The starting design is an 86-residue helical minibinder that rests its second and fourth helices on a PIN domain-containing protein from Thiotrichaceae. The structures and binding effects described here are all computed, and none has been measured.

Target: MLLDSNILIYASKASPFQDKATEFLCNPEACISAITYLEVLGYHKLGTDEKAAIEAMISRIEMYPISNQIIQMATELRQQKSISLGDAIIAATALHYQQPIVTANVQDFKYLEGIQLINPLEK

Starting binder: NLPVKYFKKILKKKSKKERNEIFGKIMRDLASFIKYLRSKGISKKEVKLVKKAFKKIQKKQIELFGSKKANKMFDWLYDLIDIYLN

The two are predicted to dock like this:
């Protein structure tokens, strides 16, 4: 299952969603895109301990590269739909590796053909 | 203390998906315990005892879920102990 950036952010700080986000991160099937590494560790102002904890977690789960094929698939998706660069790469990665996307923002992906979604906020 | 063989019988009735979810919940609870200990402020001697306790728990998780899953997640839990409790 391919985790979006918000799952890592929720797991990193106190919130009602932290426990559920951490549960998904600890699932043996958890994986991320390389774009998620960039979005979380490269852009957000995390506290020192929270950044170190996220780095330790990411080093222990599978991270899919942004290959030329992923870029080409993401390019085609963006030509057809109004989606962000990050969401297009996530969707392309999910399609290529046949992974469901774990996201609370189901509306961002739900109309993309062939995408399976897991909402961590649903029972 | 629940015997490992009894818990193994419970897990055999579960799908792979359900076992992965149970594993994730156990690891989440251990991570939450580390964060709780951070809020309490514990000594370096107490941190050493926590690591010993986690090694005992890790052996049980190896028996229940296999060494690959357990060792991978416990290595992360030891990283959290070093980050949050040092």
């Amino acid at each position: 299952m391919l985790l979006d950036s918000n799952i890592l952010i929720y797991a990193s700080k106190a919130s009602p969603f932290q426990d559920k986000a951490t549960e998904f991160l600890c699932n043996p099937e958890a994986c991320i895109s390389a774009i998620t590494y960039l979005e979380v560790l490269g852009y957000h102002k995390l506290g020192t301990d929270e950044k170190a904890a996220i780095e330790a977690m990411i080093s222990r789960i599978e991270m899919y590269p942004i290959s030329n094929q992923i870029i080409q698939m993401a390019t085609e998706l963006r030509q057809q739909k109004s989606i962000s660069l990050g969401d297009a790469i996530i969707a392309a990665t999910a399609l290529h590796y046949q992974q469901p996307i774990v996201t609370a923002n189901v509306q961002d992906f739900k109309y993309l053909e062939g995408i399976q979604l897991i909402n961590p906020l649903e029972k | 203390n629940l015997p490992v063989k009894y818990f193994k019988k419970i897990l055999k009735k579960k799908s792979k998906k359900e076992r992965n979810e149970i594993f994730g919940k156990i690891m989440r609870d251990l991570a939450s315990f580390i964060k709780y200990l951070r809020s309490k402020g514990i000594s370096k001697k107490e941190v050493k005892l926590v690591k010993k306790a986690f090694k005992k728990i890790q052996k049980k998780q190896i028996e229940l879920f296999g060494s690959k899953k357990a060792n991978k997640m416990f290595d992360w839990l030891y990283d959290l102990i070093d980050i949050y409790l040092n």

Binder helix 2 runs along the target from Asp19 to Glu29, while helix 4 covers the target helix carrying Asp49, Ala53 and Arg60. Between them, the binder's Met27, Met73 and Trp76 gather around target Cys26. Each variant is built on the best design so far, which I call the baseline.

M27S/L80Q replaces the methionine against target Cys26 and the leucine against target Ala53. The variant is predicted to bind much more weakly, with no dependable placement on the target. Both replacements put polar groups into nonpolar contacts, so either could be responsible.

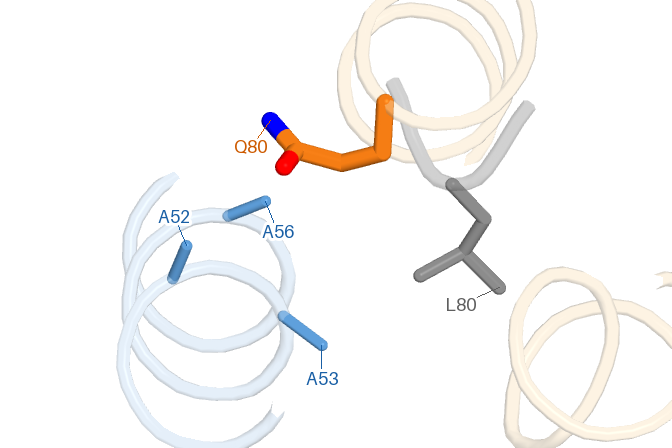
L80Q overlaid on the baseline pose near target Ala52, Ala53 and Ala56, with the old side chain gray, the new one orange and target residues blue. Only one of the repeated predictions is pictured each time, with dashes for its possible hydrogen bonds; the text follows the consensus of the predictions, so the two can differ.

R28S shortens an arginine that lies across target Asp19, Thr22 and Glu23, hydrogen-bonding to the Asp19 backbone and forming a salt bridge with Glu23. Predicted binding is about the same, and the baseline stays. Serine keeps the backbone bond and still meets Thr22 and Glu23, suggesting that the salt bridge adds little.

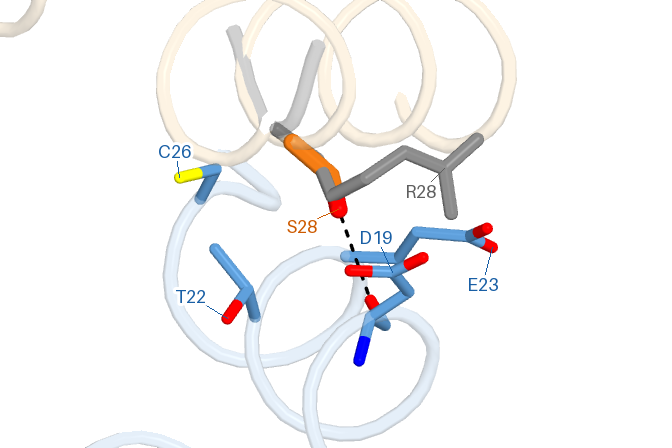
R28S beside target Asp19, Thr22, Glu23 and Cys26.

E21D trims a glutamate that only grazes target Glu23 and Asn27. The modelled interface deteriorates. Asp21 gains a hydrogen bond to Asn27, while the binder's Arg28 loses its bond to the target Asp19 backbone. That trade alone does not clearly explain the decline.

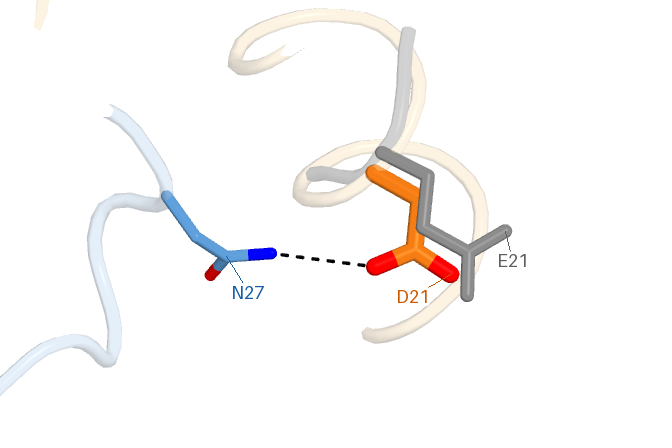
E21D beside target Asn27.

G24L/I83Y changes a glycine skimming target Glu23, Cys26 and Asn27, along with an isoleucine resting on target Asp49 and Ala52. The pair is expected to reduce affinity sharply, and the model cannot settle on a binding position. Both side chains grow, so crowding at either site is plausible.

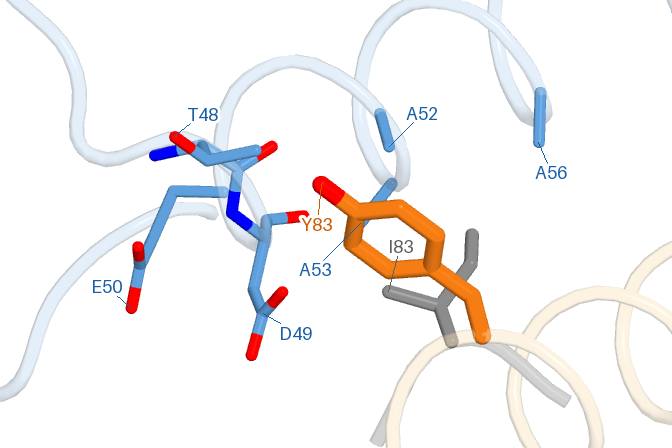
I83Y overlaid on the baseline pose near target Asp49, Ala52 and Ala53.

In N20L/R38H, the outgoing asparagine touches target Pro28 and the arginine forms a salt bridge with target Asp49. Predicted binding is far weaker, and the arrangement is uncertain. Histidine is shorter and mostly neutral, so it probably cannot replace that bridge, though Leu20 may contribute too.

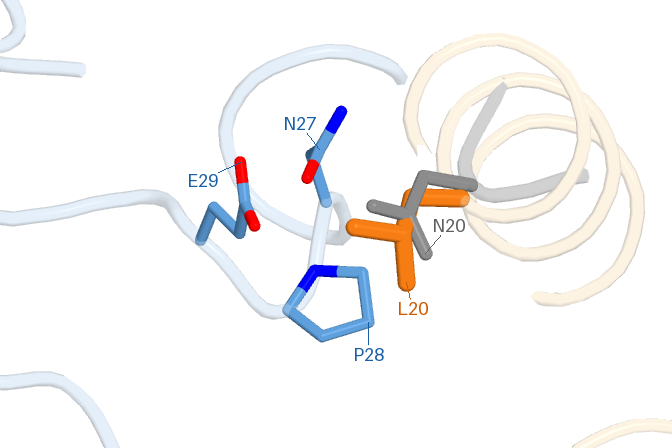
N20L near target Asn27, Pro28 and Glu29.

R38I/K69R alters the same partner of target Asp49, plus a lysine lying against target Pro28. The modelled interface deteriorates badly, leaving no reliable contacts to read. Isoleucine cannot pair with a carboxylate, which again casts suspicion on losing Arg38, without isolating it.

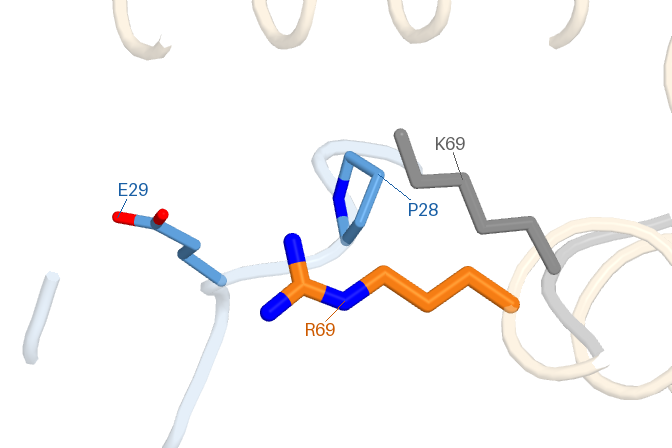
K69R near target Pro28 and Glu29.

A31L/L80Y enlarges an alanine just brushing target Thr22 and the leucine on target Ala53. This variant is predicted to bind much more weakly and has no convincing docked position. Either larger side chain might hold the helices away from the target.

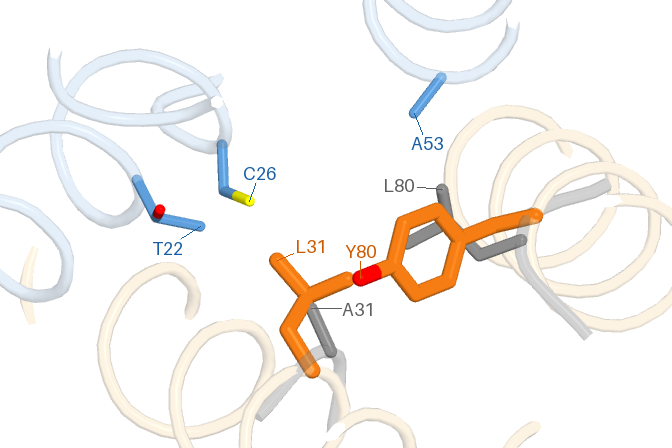
A31L/L80Y overlaid on the baseline pose near target Thr22, Cys26 and Ala53.

K16R/I83Y changes the lysine paired with target Glu29 and the isoleucine over target Asp49 and Ala52. A large loss of affinity is expected, with the binding mode unresolved. Arginine preserves the charge, and Tyr83 has now appeared in two weakened variants, making the ring the likelier cause.

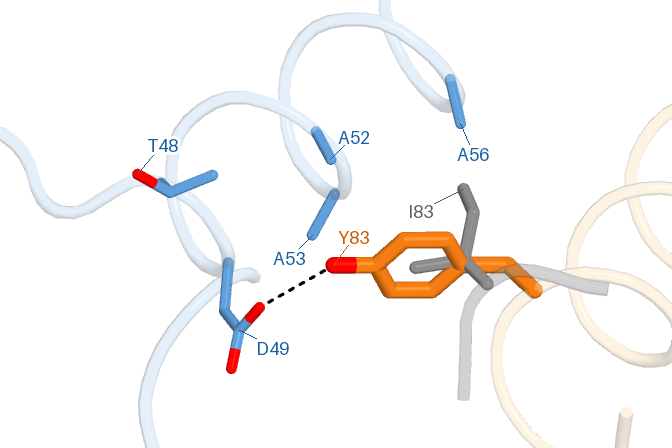
I83Y near target Asp49, Ala52 and Ala56.

D79Y replaces an aspartate that touches target Ala56 and forms a salt bridge with target Arg60. By itself, it is predicted to weaken binding greatly, and no trustworthy complex emerges. Losing the negative charge, adding a bulky ring, or both could account for this.

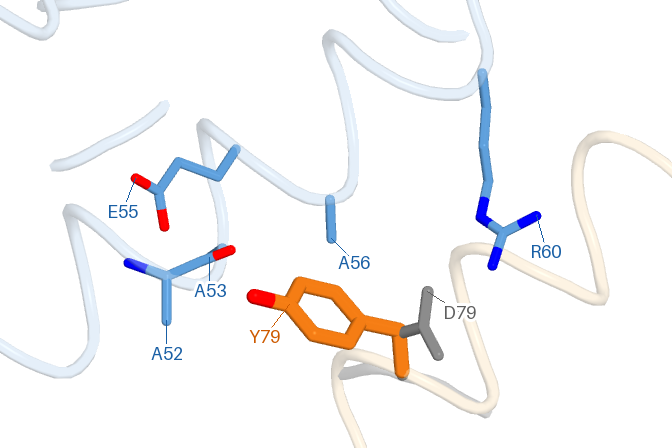
D79Y overlaid on the baseline pose near target Ala56 and Arg60.

S67E/K72R changes a serine with no consistent target contact and a lysine that lies along target Arg60 and hydrogen-bonds to its backbone. The modelled interface improves, and this becomes the baseline. Arg72 stays against Arg60 without that bond in this model, and Glu67 makes no regular contact. The contacts neither explain the gain nor show which replacement supplies it.

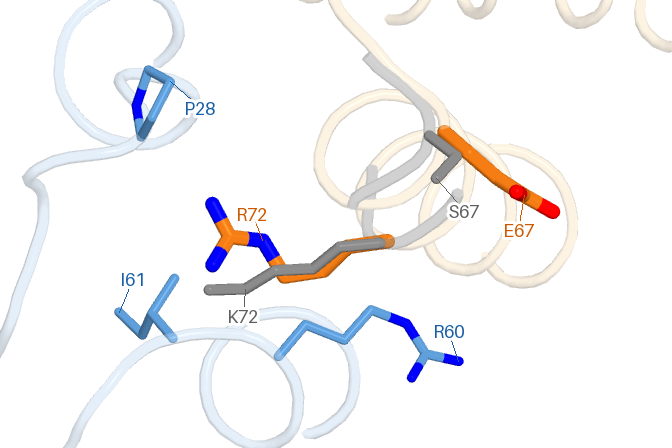
S67E/K72R with target Pro28, Arg60 and Ile61.

F23L replaces the aromatic ring that sits on target Pro28. The variant is predicted to bind far more weakly. Leu23 still reaches Pro28, and the binder's Trp76 even gains a hydrogen bond to the target Ala53 backbone. Aromatic faces stack well on proline, so leucine may simply make a poorer version of the contact.

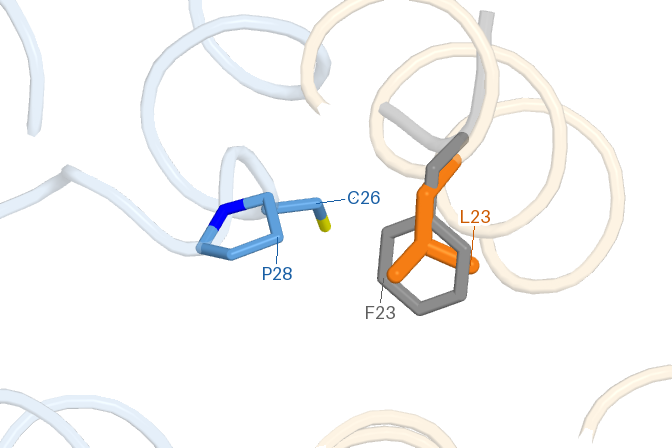
F23L beside target Cys26 and Pro28.

K35N/I57Q changes a lysine hydrogen-bonded to the target Ala11 backbone and a helix 3 isoleucine with no persistent target contact. The pair is expected to enhance affinity, and both replacements join the baseline. Asn35 gives up that bond and only brushes target Gln18, while Gln57 makes no lasting contact. The cause is not evident from the interface.

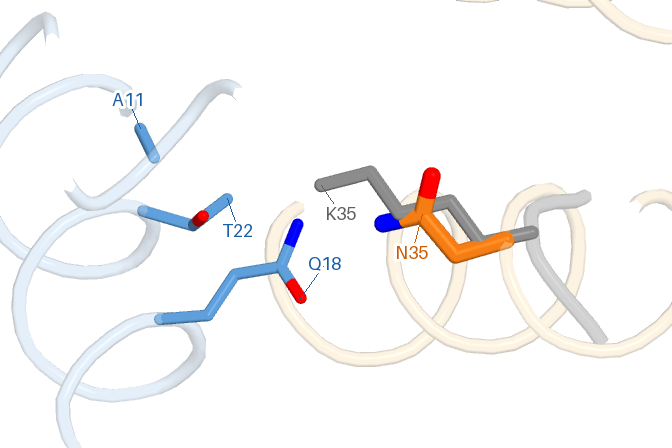
K35N near target Ala11, Gln18 and Thr22.

R28S returns on this baseline, where the arginine lies over target Asp19, Thr22 and Glu23 and pairs with Glu23. Predicted affinity is essentially unchanged, so arginine stays. Ser28 bonds to the Asp19 backbone and touches Thr22 and Glu23, while the binder's Tyr84 loses contact with target Asp49. Again, the charge at position 28 seems dispensable.

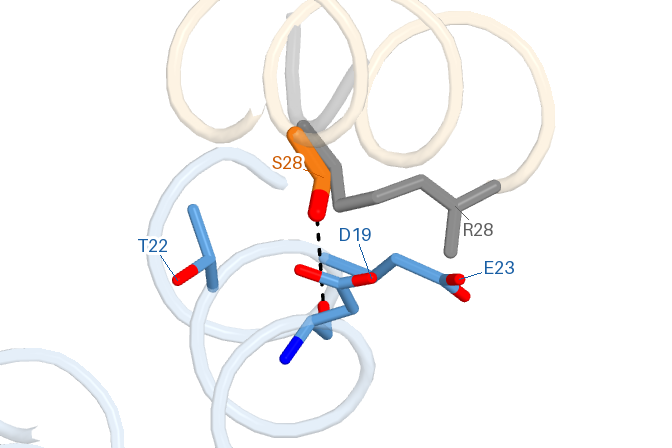
R28S beside target Asp19, Thr22 and Glu23.

F23V/D79E alters the ring on target Pro28 and the aspartate that meets target Ala56 and Arg60. The modelled interface deteriorates severely, and the binder's placement is doubtful. Ring loss fits the F23L result, but glutamate's extra length may also matter.

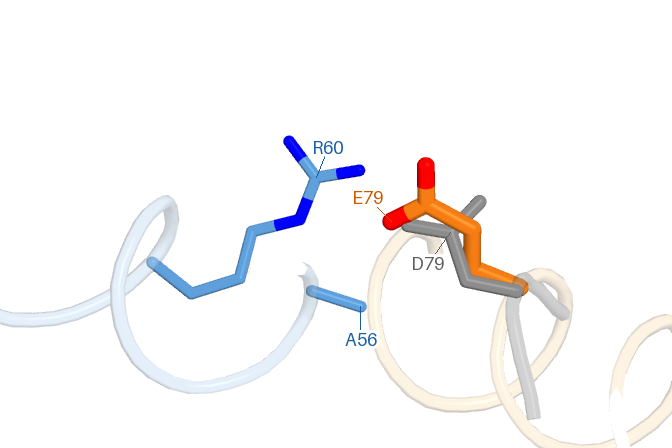
D79E overlaid on the baseline pose near target Ala56 and Arg60.

F23L/G24R changes the phenylalanine on target Pro28 and the glycine close to target Glu23, Cys26 and Asn27. Much weaker binding is predicted, with no credible bound arrangement. F23L alone is already very costly, so this says little about Arg24, although crowding is possible.

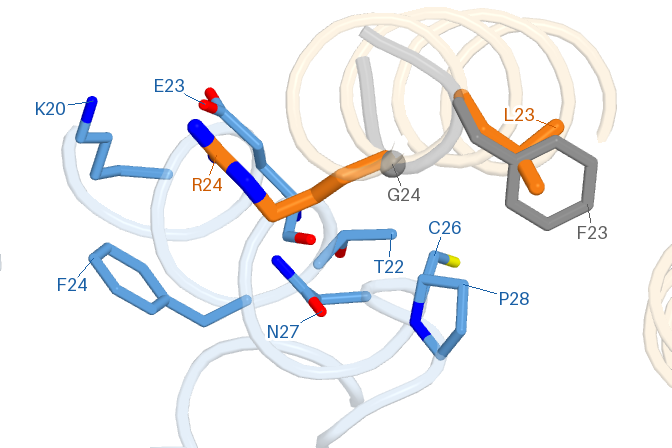
F23L/G24R overlaid on the baseline pose near target Glu23, Cys26, Asn27 and Pro28.

R28K/A31N replaces the arginine spanning target Asp19, Thr22 and Glu23 and the alanine at the edge of Thr22. It is expected to reduce affinity heavily, and its contacts cannot be assigned reliably. Since position 28 tolerates serine, I suspect the larger residue at 31, though lysine is not tested alone.

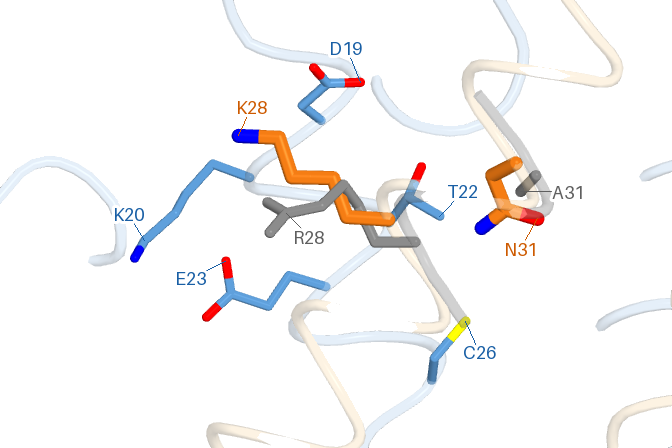
R28K/A31N overlaid on the baseline pose near target Asp19, Thr22 and Glu23.

G24A adds a methyl group where glycine makes only glancing contact with target Glu23, Cys26 and Asn27. The variant is predicted to bind more tightly and becomes the baseline. Ala24 now sits snugly against those same residues. It probably fills a small gap that leucine or arginine would overfill, and alanine also favors a helix more than glycine does.

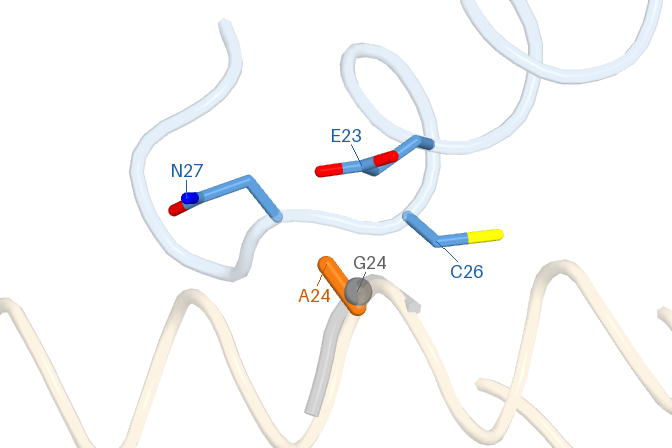
G24A beside target Glu23, Cys26 and Asn27.

R28L/Y84D changes the arginine over target Asp19, Thr22 and Glu23 and the tyrosine against target Asp49 and Ala53. The modelled interface deteriorates markedly, with no well-defined docking. Asp84 would remove a ring and put negative charge near Asp49, while Leu28 would offer nothing polar to an acidic patch. Either could hurt.

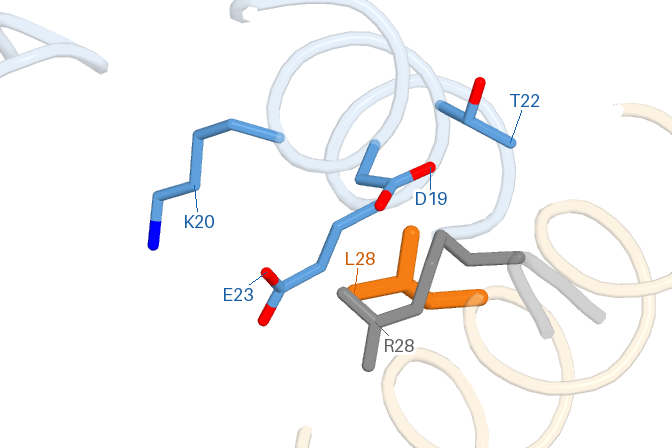
R28L near target Asp19, Thr22 and Glu23.

The best design overall carries G24A/K35N/I57Q/S67E/K72R. It is predicted to bind much more tightly than the start, and its interface is modelled with confidence.

Final binder: NLPVKYFKKILKKKSKKERNEIFAKIMRDLASFINYLRSKGISKKEVKLVKKAFKKQQKKQIELFGEKKANRMFDWLYDLIDIYLN

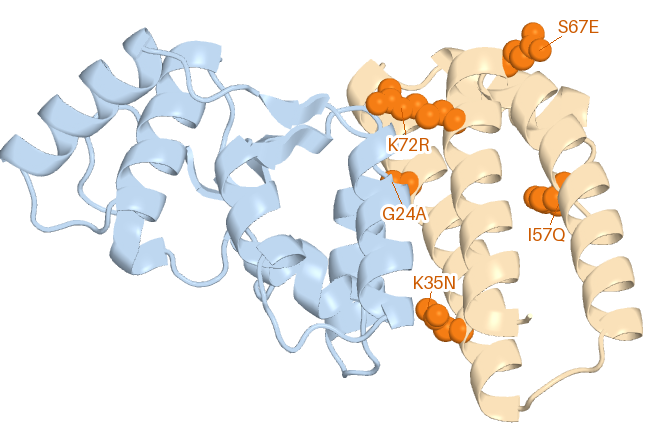
The final complex, with the target pale blue, the binder pale orange and side chains that differ from the start shown as orange spheres.

For this target, the predictions favor a close-fitting nonpolar center with polar contacts around it. The clearest evidence comes from single replacements: the binder does best with phenylalanine at 23 on target Pro28, alanine at 24 against target Glu23, Cys26 and Asn27, and aspartate at 79 facing target Arg60. Glutamate is preferred to aspartate at binder position 21, while 28 accepts arginine or serine.

Paired replacements suggest, less firmly, keeping the binder's Met27 on target Cys26, Leu80 and Tyr84 on target Ala53, Ile83 on target Ala52, and a small residue at 31. They also favor Arg38, which pairs with target Asp49 and Glu50 in the final model. The binder's Met73 and Trp76 help enclose target Cys26 but are never varied. Its Asn35, Gln57, Glu67 and Arg72 are worth retaining, with their individual contributions unknown.

The predictions argue against removing the ring at binder position 23 or putting tyrosine at 79. More tentatively, avoid bulky side chains at 24 and 31, tyrosine at 80 or 83, polar groups in the nonpolar center, and negative charge beside target Asp49.